Q: The target is a type II toxin-antitoxin system RelE/ParE family toxin from Bacteroidota.

Its sequence: MPVNVIYNKKFLKDLALLPSKQRIKVEKLVFQEIPAYEHLSEIKNLKKLQGYELYFRIRVGDYRIGLKIENQNLVFERILHRKDIYNLFP

The starting nanobody, numbered sequentially: QVQLVQSGGGLVQAGGSLRLSCAASVRLDSLATMGWYRQAPGKQRELVADIFRLGSTEYADSGKGRFTISRDNAKNTVYLQMNRLKPEDTAVYYCHAVVIPGGGARAWGQGTQVTVSS

The two are predicted to dock like this:
């Protein structure tokens, strides 16, 4: 079952502010690779946030992509530095 | 409901050039990415080139140095310039987009045949 990806405005703003090397890496992952996947298990470095049922993060270097996963919907919500993710996401 | 309409393609001799076009039914800034995949007989569909919303580009190794992706935002159109074509470039080429609003739906063009004769 293909995943359905949603990119909220705050995620897109966070993305535009990343350093260019990390931004390109995230763009490939979230706009090219993940939308082509048929199963969530294909997402590398995906980890559930402790204490939350529907919230996950994906590690990309020093950054973390915060997402909500409900059924087949992947909602990309934030990109935060690893130092900030637990304070600001969800 | 994003529609992608392709044009270009056809038969060309090795060493020749072709330009593929793909017109979107929406503004390009509503697309996370837009680009081209290809599928040769008996092979899986593979990325050729992609252009991201913020302008970054990516090329598969098979066409790097020979293929150039570009866009014209006023015409909602993306182009793939293919130079120094080889018989192994023979494939059906598909325009592809990932849509930002609503669901991140993936859209595909109708496909166009590119045939490179030796």
């Amino acid at each position: 079952m293909p995943v359905n990806v949603i990119y909220n405005k705050k995620f897109l703003k966070d993305l535009a502010l990343l350093p260019s090397k990390q931004r390109i890496k995230v763009e490939k992952l979230v706009f090219q690779e993940i939308p082509a996947y048929e199963h969530l298990s294909e997402i590398k470095n995906l980890k559930k946030l402790q204490g939350y049922e529907l919230y996950f993060r994906i590690r990309v270097g020093d950054y973390r992509i915060g997402l909500k996963i409900e059924n087949q919907n992947l909602v990309f919500e934030r990109i935060l530095h690893r130092k900030d993710i637990y304070n600001l996401f969800p | 409901q994003v529609q992608l309409v392709q044009s270009g393609g056809g038969l060309v001799q090795a060493g020749g050039s072709l330009r593929l076009s793909c017109a979107a039914s929406v503004r390009l800034d509503s697309l996370a990415t837009m680009g081209w995949y290809r599928q040769a007989p008996g092979k899986q569909r593979e990325l050729v080139a992609d252009i991201f919303r913020l302008g970054s580009t990516e090329y598969a190794d098979s066409g790097k140095g020979r293929f150039t992706i570009s866009r014209d935002n006023a015409k909602n159109t993306v182009y793939l310039q293919m130079n120094r074509l080889k018989p192994e470039d023979t494939a059906v080429y598909y325009c592809h987009a990932v849509v930002i609003p609503g669901g991140g739906a993936r859209a595909w063009g109708q496909g166009t045949q590119v045939t490179v004769s030796s």

A: All structures and binding effects here are predicted, not measured.

Q: The first step swaps the binder's alanine 32 to asparagine, phenylalanine 52 to isoleucine and glutamate 58 to histidine. Ala32 rests on target Phe31, and Phe52 on target Glu27, Lys28 and Phe31. Glu58 salt-bridges to Lys28 and hydrogen-bonds to Gln32. What happens?

A: The variant is much less likely to bind, by the model. No reliable pose emerges, and the three swaps cannot be separated. The starting design remains the template, the best so far.

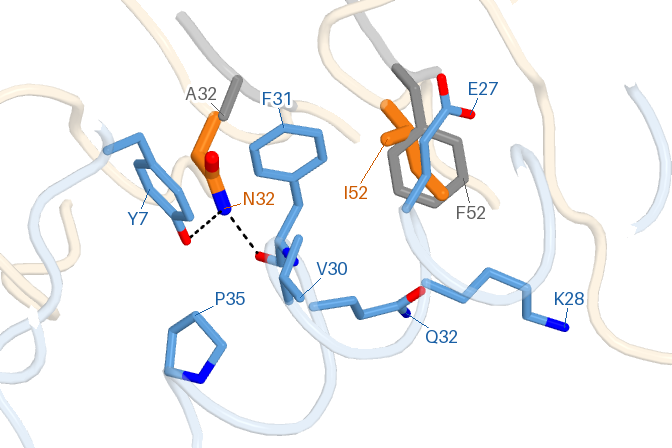
Phenylalanine 52 to isoleucine and alanine 32 to asparagine near target Glu27, Lys28 and Phe31, with old side chains gray, new ones orange and target residues blue. In every panel, a dashed line is a polar contact in that particular model; a bond that most other predictions lack is treated as absent in the text.

Q: What about isoleucine 100 to valine? This CDR3 residue touches target Leu12.

A: Predicted binding becomes less likely. Val100 meets target Tyr7 and Pro35 instead, while binder Thr33, Glu58 and Arg106 each lose a contact. The shorter side chain may let the loop settle differently.

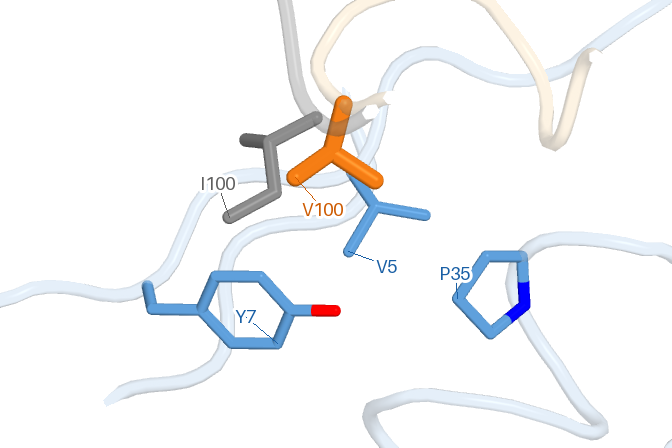
Isoleucine 100 to valine near target Tyr7 and Pro35, with the old binder overlaid on the new pose.

Q: And valine 99 to proline, where valine grazes target Tyr7?

A: The model finds binding far less likely and cannot place the binder confidently. So faint a contact does not explain this; proline may strain this version of CDR3.

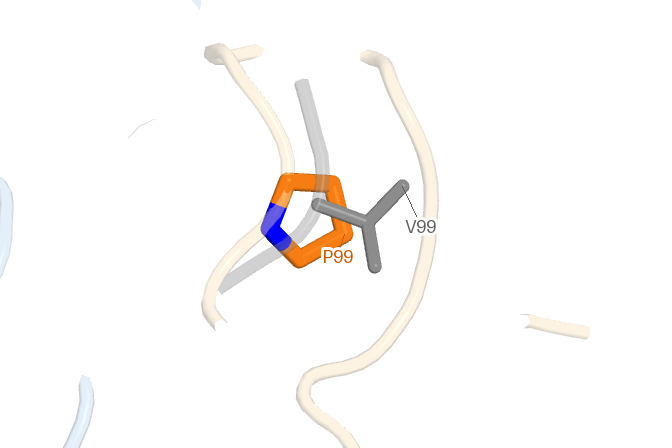
Valine 99 to proline, overlaid on the earlier pose, with no target residue near enough to draw.

Q: Glycine 102 to methionine? Glycine just brushes target Ile6.

A: The predicted chance of binding is about the same. Methionine also only brushes Ile6, so its bulk apparently goes unused. The template keeps glycine.

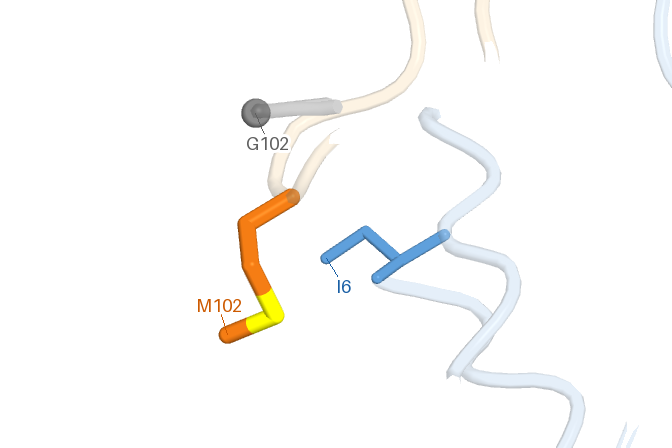
Glycine 102 to methionine beside target Ile6.

Q: Leucine 54 to glutamate? This CDR2 leucine leans on target Ala16.

A: Binding is much less likely in the model, with no dependable pose. A charge probably suits this nonpolar contact poorly.

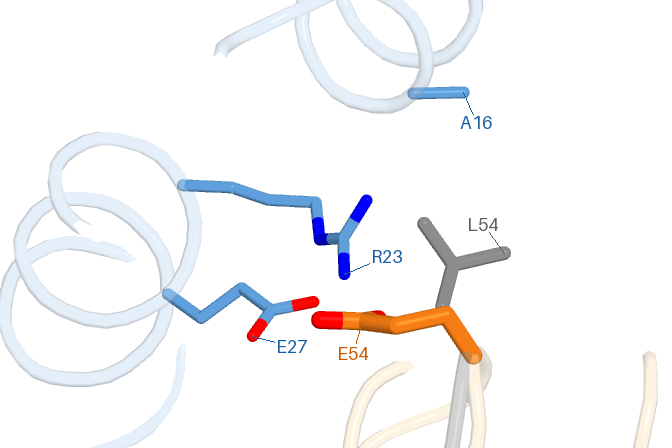
Leucine 54 to glutamate, overlaid on the earlier pose near target Ala16, Arg23 and Glu27.

Q: Take glutamate 58 to valine, valine 98 to leucine and isoleucine 100 to valine. The old residues engage target Lys28 and Gln32, Tyr7, and Leu12, respectively.

A: This design is more likely to bind, by the model, and becomes the template. Val58 gives up the polar bonds but still lies against Lys28. Leu98 spans target Tyr7, Phe31 and Pro35, and Val100 sits on Tyr7. Better nonpolar filling may outweigh the lost salt bridge, though no single swap can be credited.

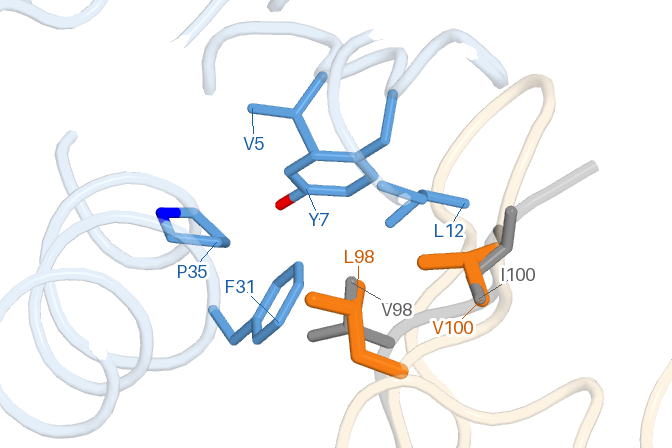
Valine 98 to leucine and isoleucine 100 to valine near target Tyr7, Phe31 and Pro35.

Q: Now arginine 53 to leucine, leucine 98 to methionine and arginine 106 to valine? Leu98 covers target Tyr7, Phe31 and Pro35; Arg53 skims target Leu12, and Arg106 target Pro35 and Ala36.

A: Together they make binding less likely in the prediction. Leu53 gains a hold on Leu12, but Met98 retains only Pro35, and Val106 has no lasting contact. Losing the two aromatic partners may be the cost.

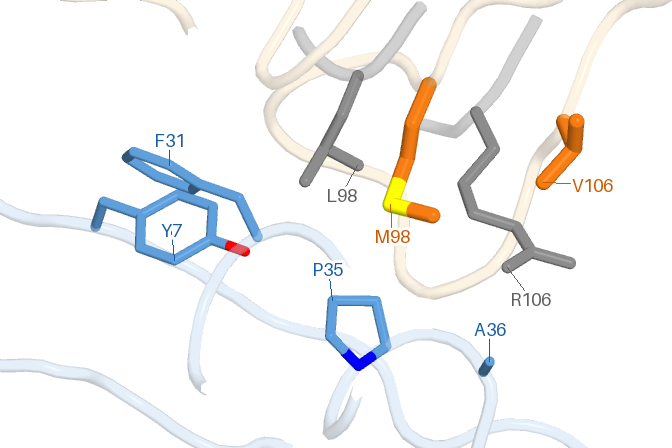
Leucine 98 to methionine and arginine 106 to valine near target Tyr7, Phe31, Pro35 and Ala36.

Q: Phenylalanine 52 to tryptophan? The ring now lies across target Glu27, Lys28, Phe31 and Gln32.

A: Modelled binding is far less likely. Trp52 keeps the first three partners, but the pose shifts, parting binder Asp50 from Gln32 and Leu54 from target Ala16. The larger ring probably cannot fit this helix face without displacing its neighbors.

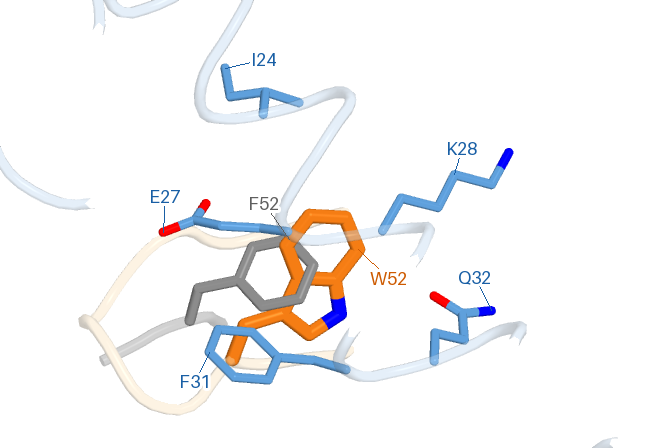
Phenylalanine 52 to tryptophan beside target Glu27, Lys28, Phe31 and Gln32.

Q: Threonine 57 to asparagine, valine 58 to glutamate and glycine 104 to alanine? Thr57 grazes target Ile24, Val58 contacts target Lys28, and Gly104 forms a backbone hydrogen bond with target Val5.

A: The model rates this trio much less likely to bind and yields no trustworthy pose. Glutamate's return does not rescue it, and the cause is unresolved.

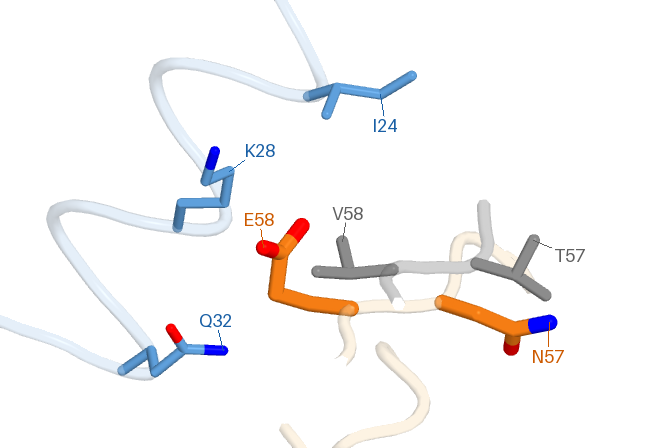
Valine 58 to glutamate and threonine 57 to asparagine near target Ile24, Lys28 and Gln32.

Q: Leucine 54 to isoleucine, at the contact with target Ala16?

A: That is far less likely to bind, by the model, and its placement is uncertain. Both residues are nonpolar and equal in size, so shape probably matters: isoleucine branches closer to the backbone.

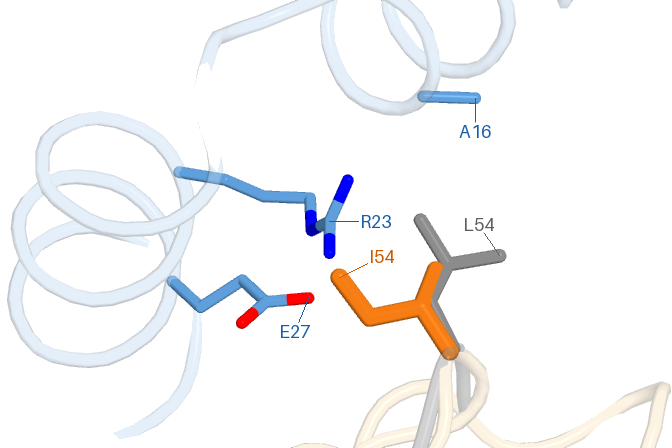
Leucine 54 to isoleucine, overlaid on the earlier pose near target Ala16, Arg23 and Glu27.

Q: Phenylalanine 52 to methionine, arginine 53 to asparagine and glycine 104 to alanine? These respectively cover the target helix from Glu27 to Gln32, skim its Leu12 and bond to its Val5 backbone.

A: Binding becomes much less likely in the prediction, with no convincing pose. Loss of the flat ring is one plausible cause among three.

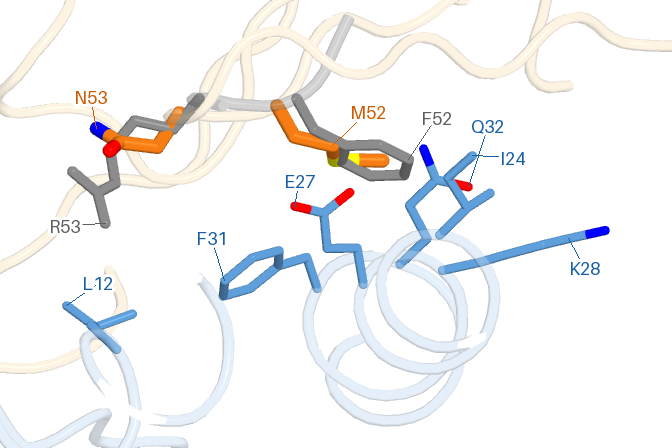
Phenylalanine 52 to methionine and arginine 53 to asparagine near target Leu12, Lys28 and Phe31.

Q: Arginine 53 to glycine, leucine 54 to phenylalanine and glycine 104 to serine? Their target partners are Leu12, faintly, then Ala16 and Val5.

A: The model makes this one less likely to bind. Phe54 reaches target Leu15, Ala16 and Arg23, Ser104 keeps the backbone bond, and Gly53 grazes target Glu27. Binder Ser56 loses its hydrogen bond to Glu27, and Leu98 leaves target Pro35, which may outweigh the gains.

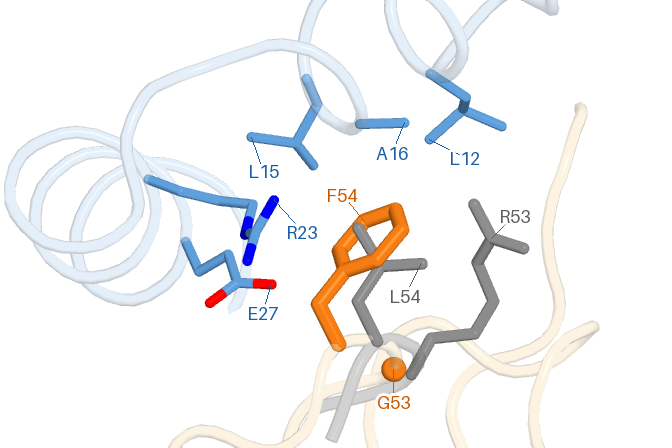
Leucine 54 to phenylalanine and arginine 53 to glycine near target Leu12, Leu15, Ala16 and Arg23.

Q: Threonine 33 to aspartate, phenylalanine 52 to isoleucine and valine 100 to alanine? Thr33 brushes target Phe31, Phe52 covers Phe31 and its helix neighbors, and Val100 rests on target Tyr7.

A: Predicted binding is far less likely, and no clear pose forms. Shrinking two nonpolar side chains and adding a charge near Phe31 could all contribute.

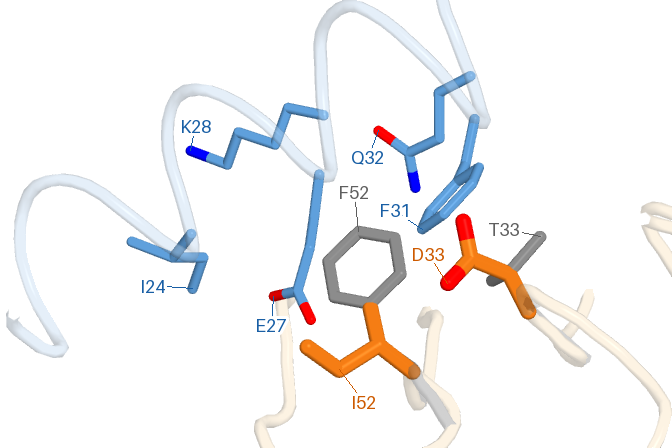
Phenylalanine 52 to isoleucine and threonine 33 to aspartate, overlaid on the earlier pose near target Lys28 and Phe31.

Q: Proline 101 to asparagine? Its backbone hydrogen-bonds to that of target Tyr7.

A: Binding is more likely, by the model, so Asn101 joins the template. It makes no steady target contact, although binder Thr33 now presses on target Phe31. The contacts explain little; perhaps the freer loop seats better.

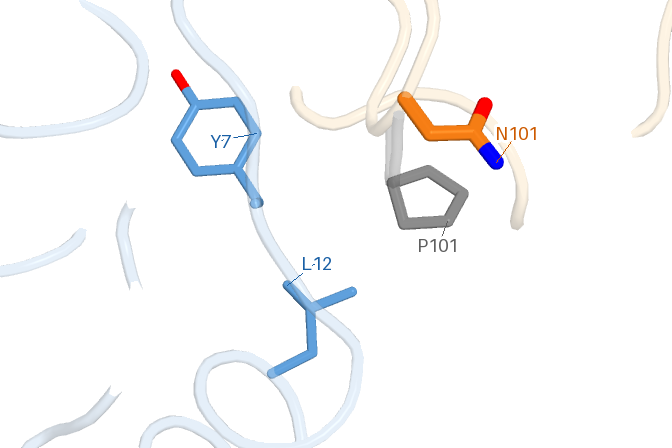
Proline 101 to asparagine near target Tyr7 and Leu12.

Q: Serine 30 to aspartate, serine 56 to threonine and valine 99 to proline? Ser30 has no steady partner, Ser56 hydrogen-bonds to target Glu27, and Val99 grazes target Tyr7.

A: The prediction is more likely binding, and all three carry forward. Thr56 keeps the bond and also touches target Ile24, plausibly through its added methyl. Asp30 stays free, Pro99 grazes Tyr7, and binder Gly104 loses its bond to target Val5. Credit is unclear, but proline 99, unfavorable earlier, is tolerated in this altered setting.

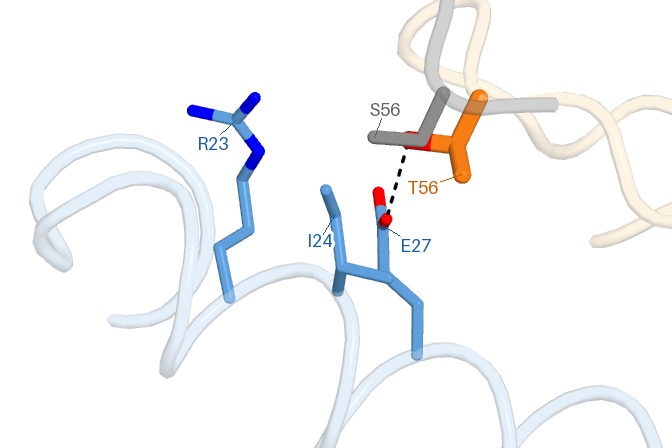
Serine 56 to threonine near target Arg23, Ile24 and Glu27.

Q: Arginine 53 to isoleucine, where arginine skims target Leu12?

A: This too is more likely to bind in the model, and becomes the template. Ile53 nestles against target Leu12 and Phe31, while binder Thr33 leaves Phe31. A compact nonpolar side chain probably suits this greasy patch better than a long charged one.

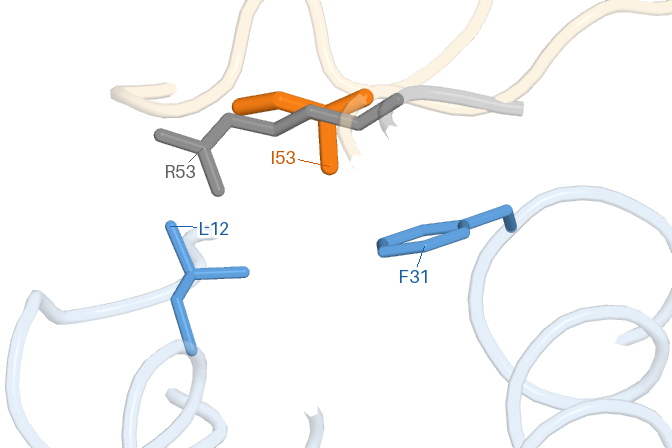
Arginine 53 to isoleucine beside target Leu12 and Phe31.

Q: And isoleucine 53 to serine, at those same two contacts?

A: Modelled binding turns much less likely. Serine hardly reaches target Phe31 and loses Leu12, which suggests that nonpolar bulk matters here.

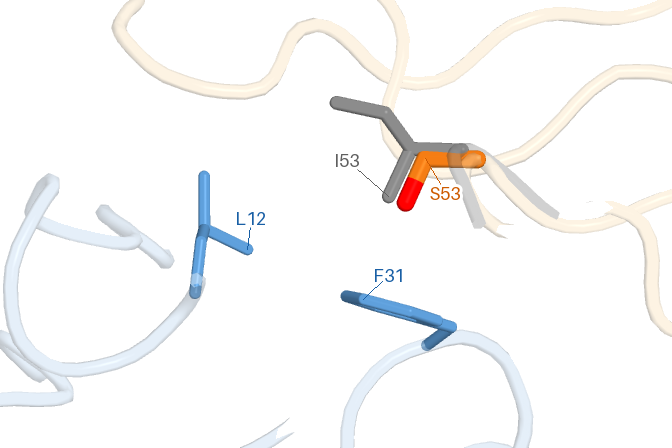
Isoleucine 53 to serine beside target Leu12 and Phe31.

Q: Valine 100 to isoleucine? Valine lies on target Tyr7 and hydrogen-bonds to its backbone.

A: It is about as likely to bind, by the model. Isoleucine keeps both interactions, so the extra carbon seems to add nothing. Valine stays.

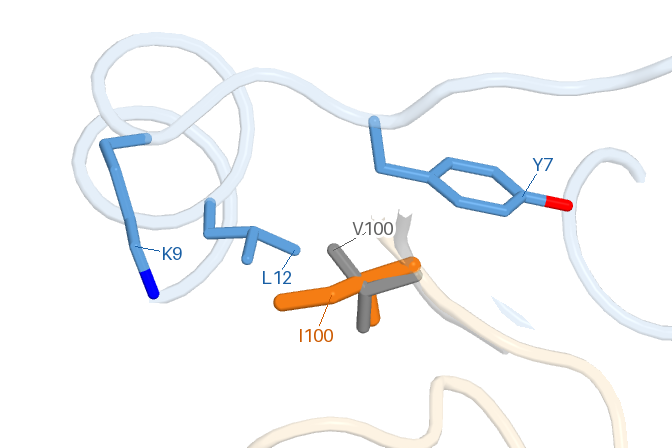
Valine 100 to isoleucine near target Tyr7, Lys9 and Leu12.

Q: Which design is best overall?

A: The template that gained Ile53. It is far more likely to bind than the start, by the model, and has a confidently predicted interface.

Its sequence: QVQLVQSGGGLVQAGGSLRLSCAASVRLDDLATMGWYRQAPGKQRELVADIFILGTTVYADSGKGRFTISRDNAKNTVYLQMNRLKPEDTAVYYCHALPVNGGGARAWGQGTQVTVSS

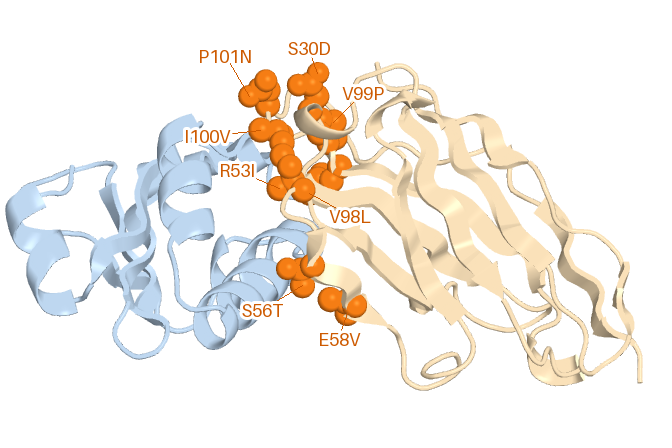
The final complex, with target pale blue, binder pale orange and side chains that differ from the start as orange spheres.

Q: What does this target want from a binder?

A: The predictions favor nonpolar cover over its helices and adjoining strand. In CDR2, that means phenylalanine at 52 across target Glu27, Lys28, Phe31 and Gln32, isoleucine at 53 on Leu12 and Phe31, and leucine at 54 on Leu15 and Ala16. Binder Asp50 and Thr56 add hydrogen bonds to target Gln32 and Glu27, while Val58 meets Lys28 without needing a salt bridge.

Around target Tyr7, the favored design has a small Ala32, Leu98 reaching also to target Val5 and Pro35, and valine or isoleucine at 100 with a backbone hydrogen bond. Asparagine is preferred to proline at binder position 101.

The predictions disfavor tryptophan at binder position 52, serine at 53, and glutamate or isoleucine at 54. Swaps at 99 and 100 depend on the rest of the design and are best judged in context.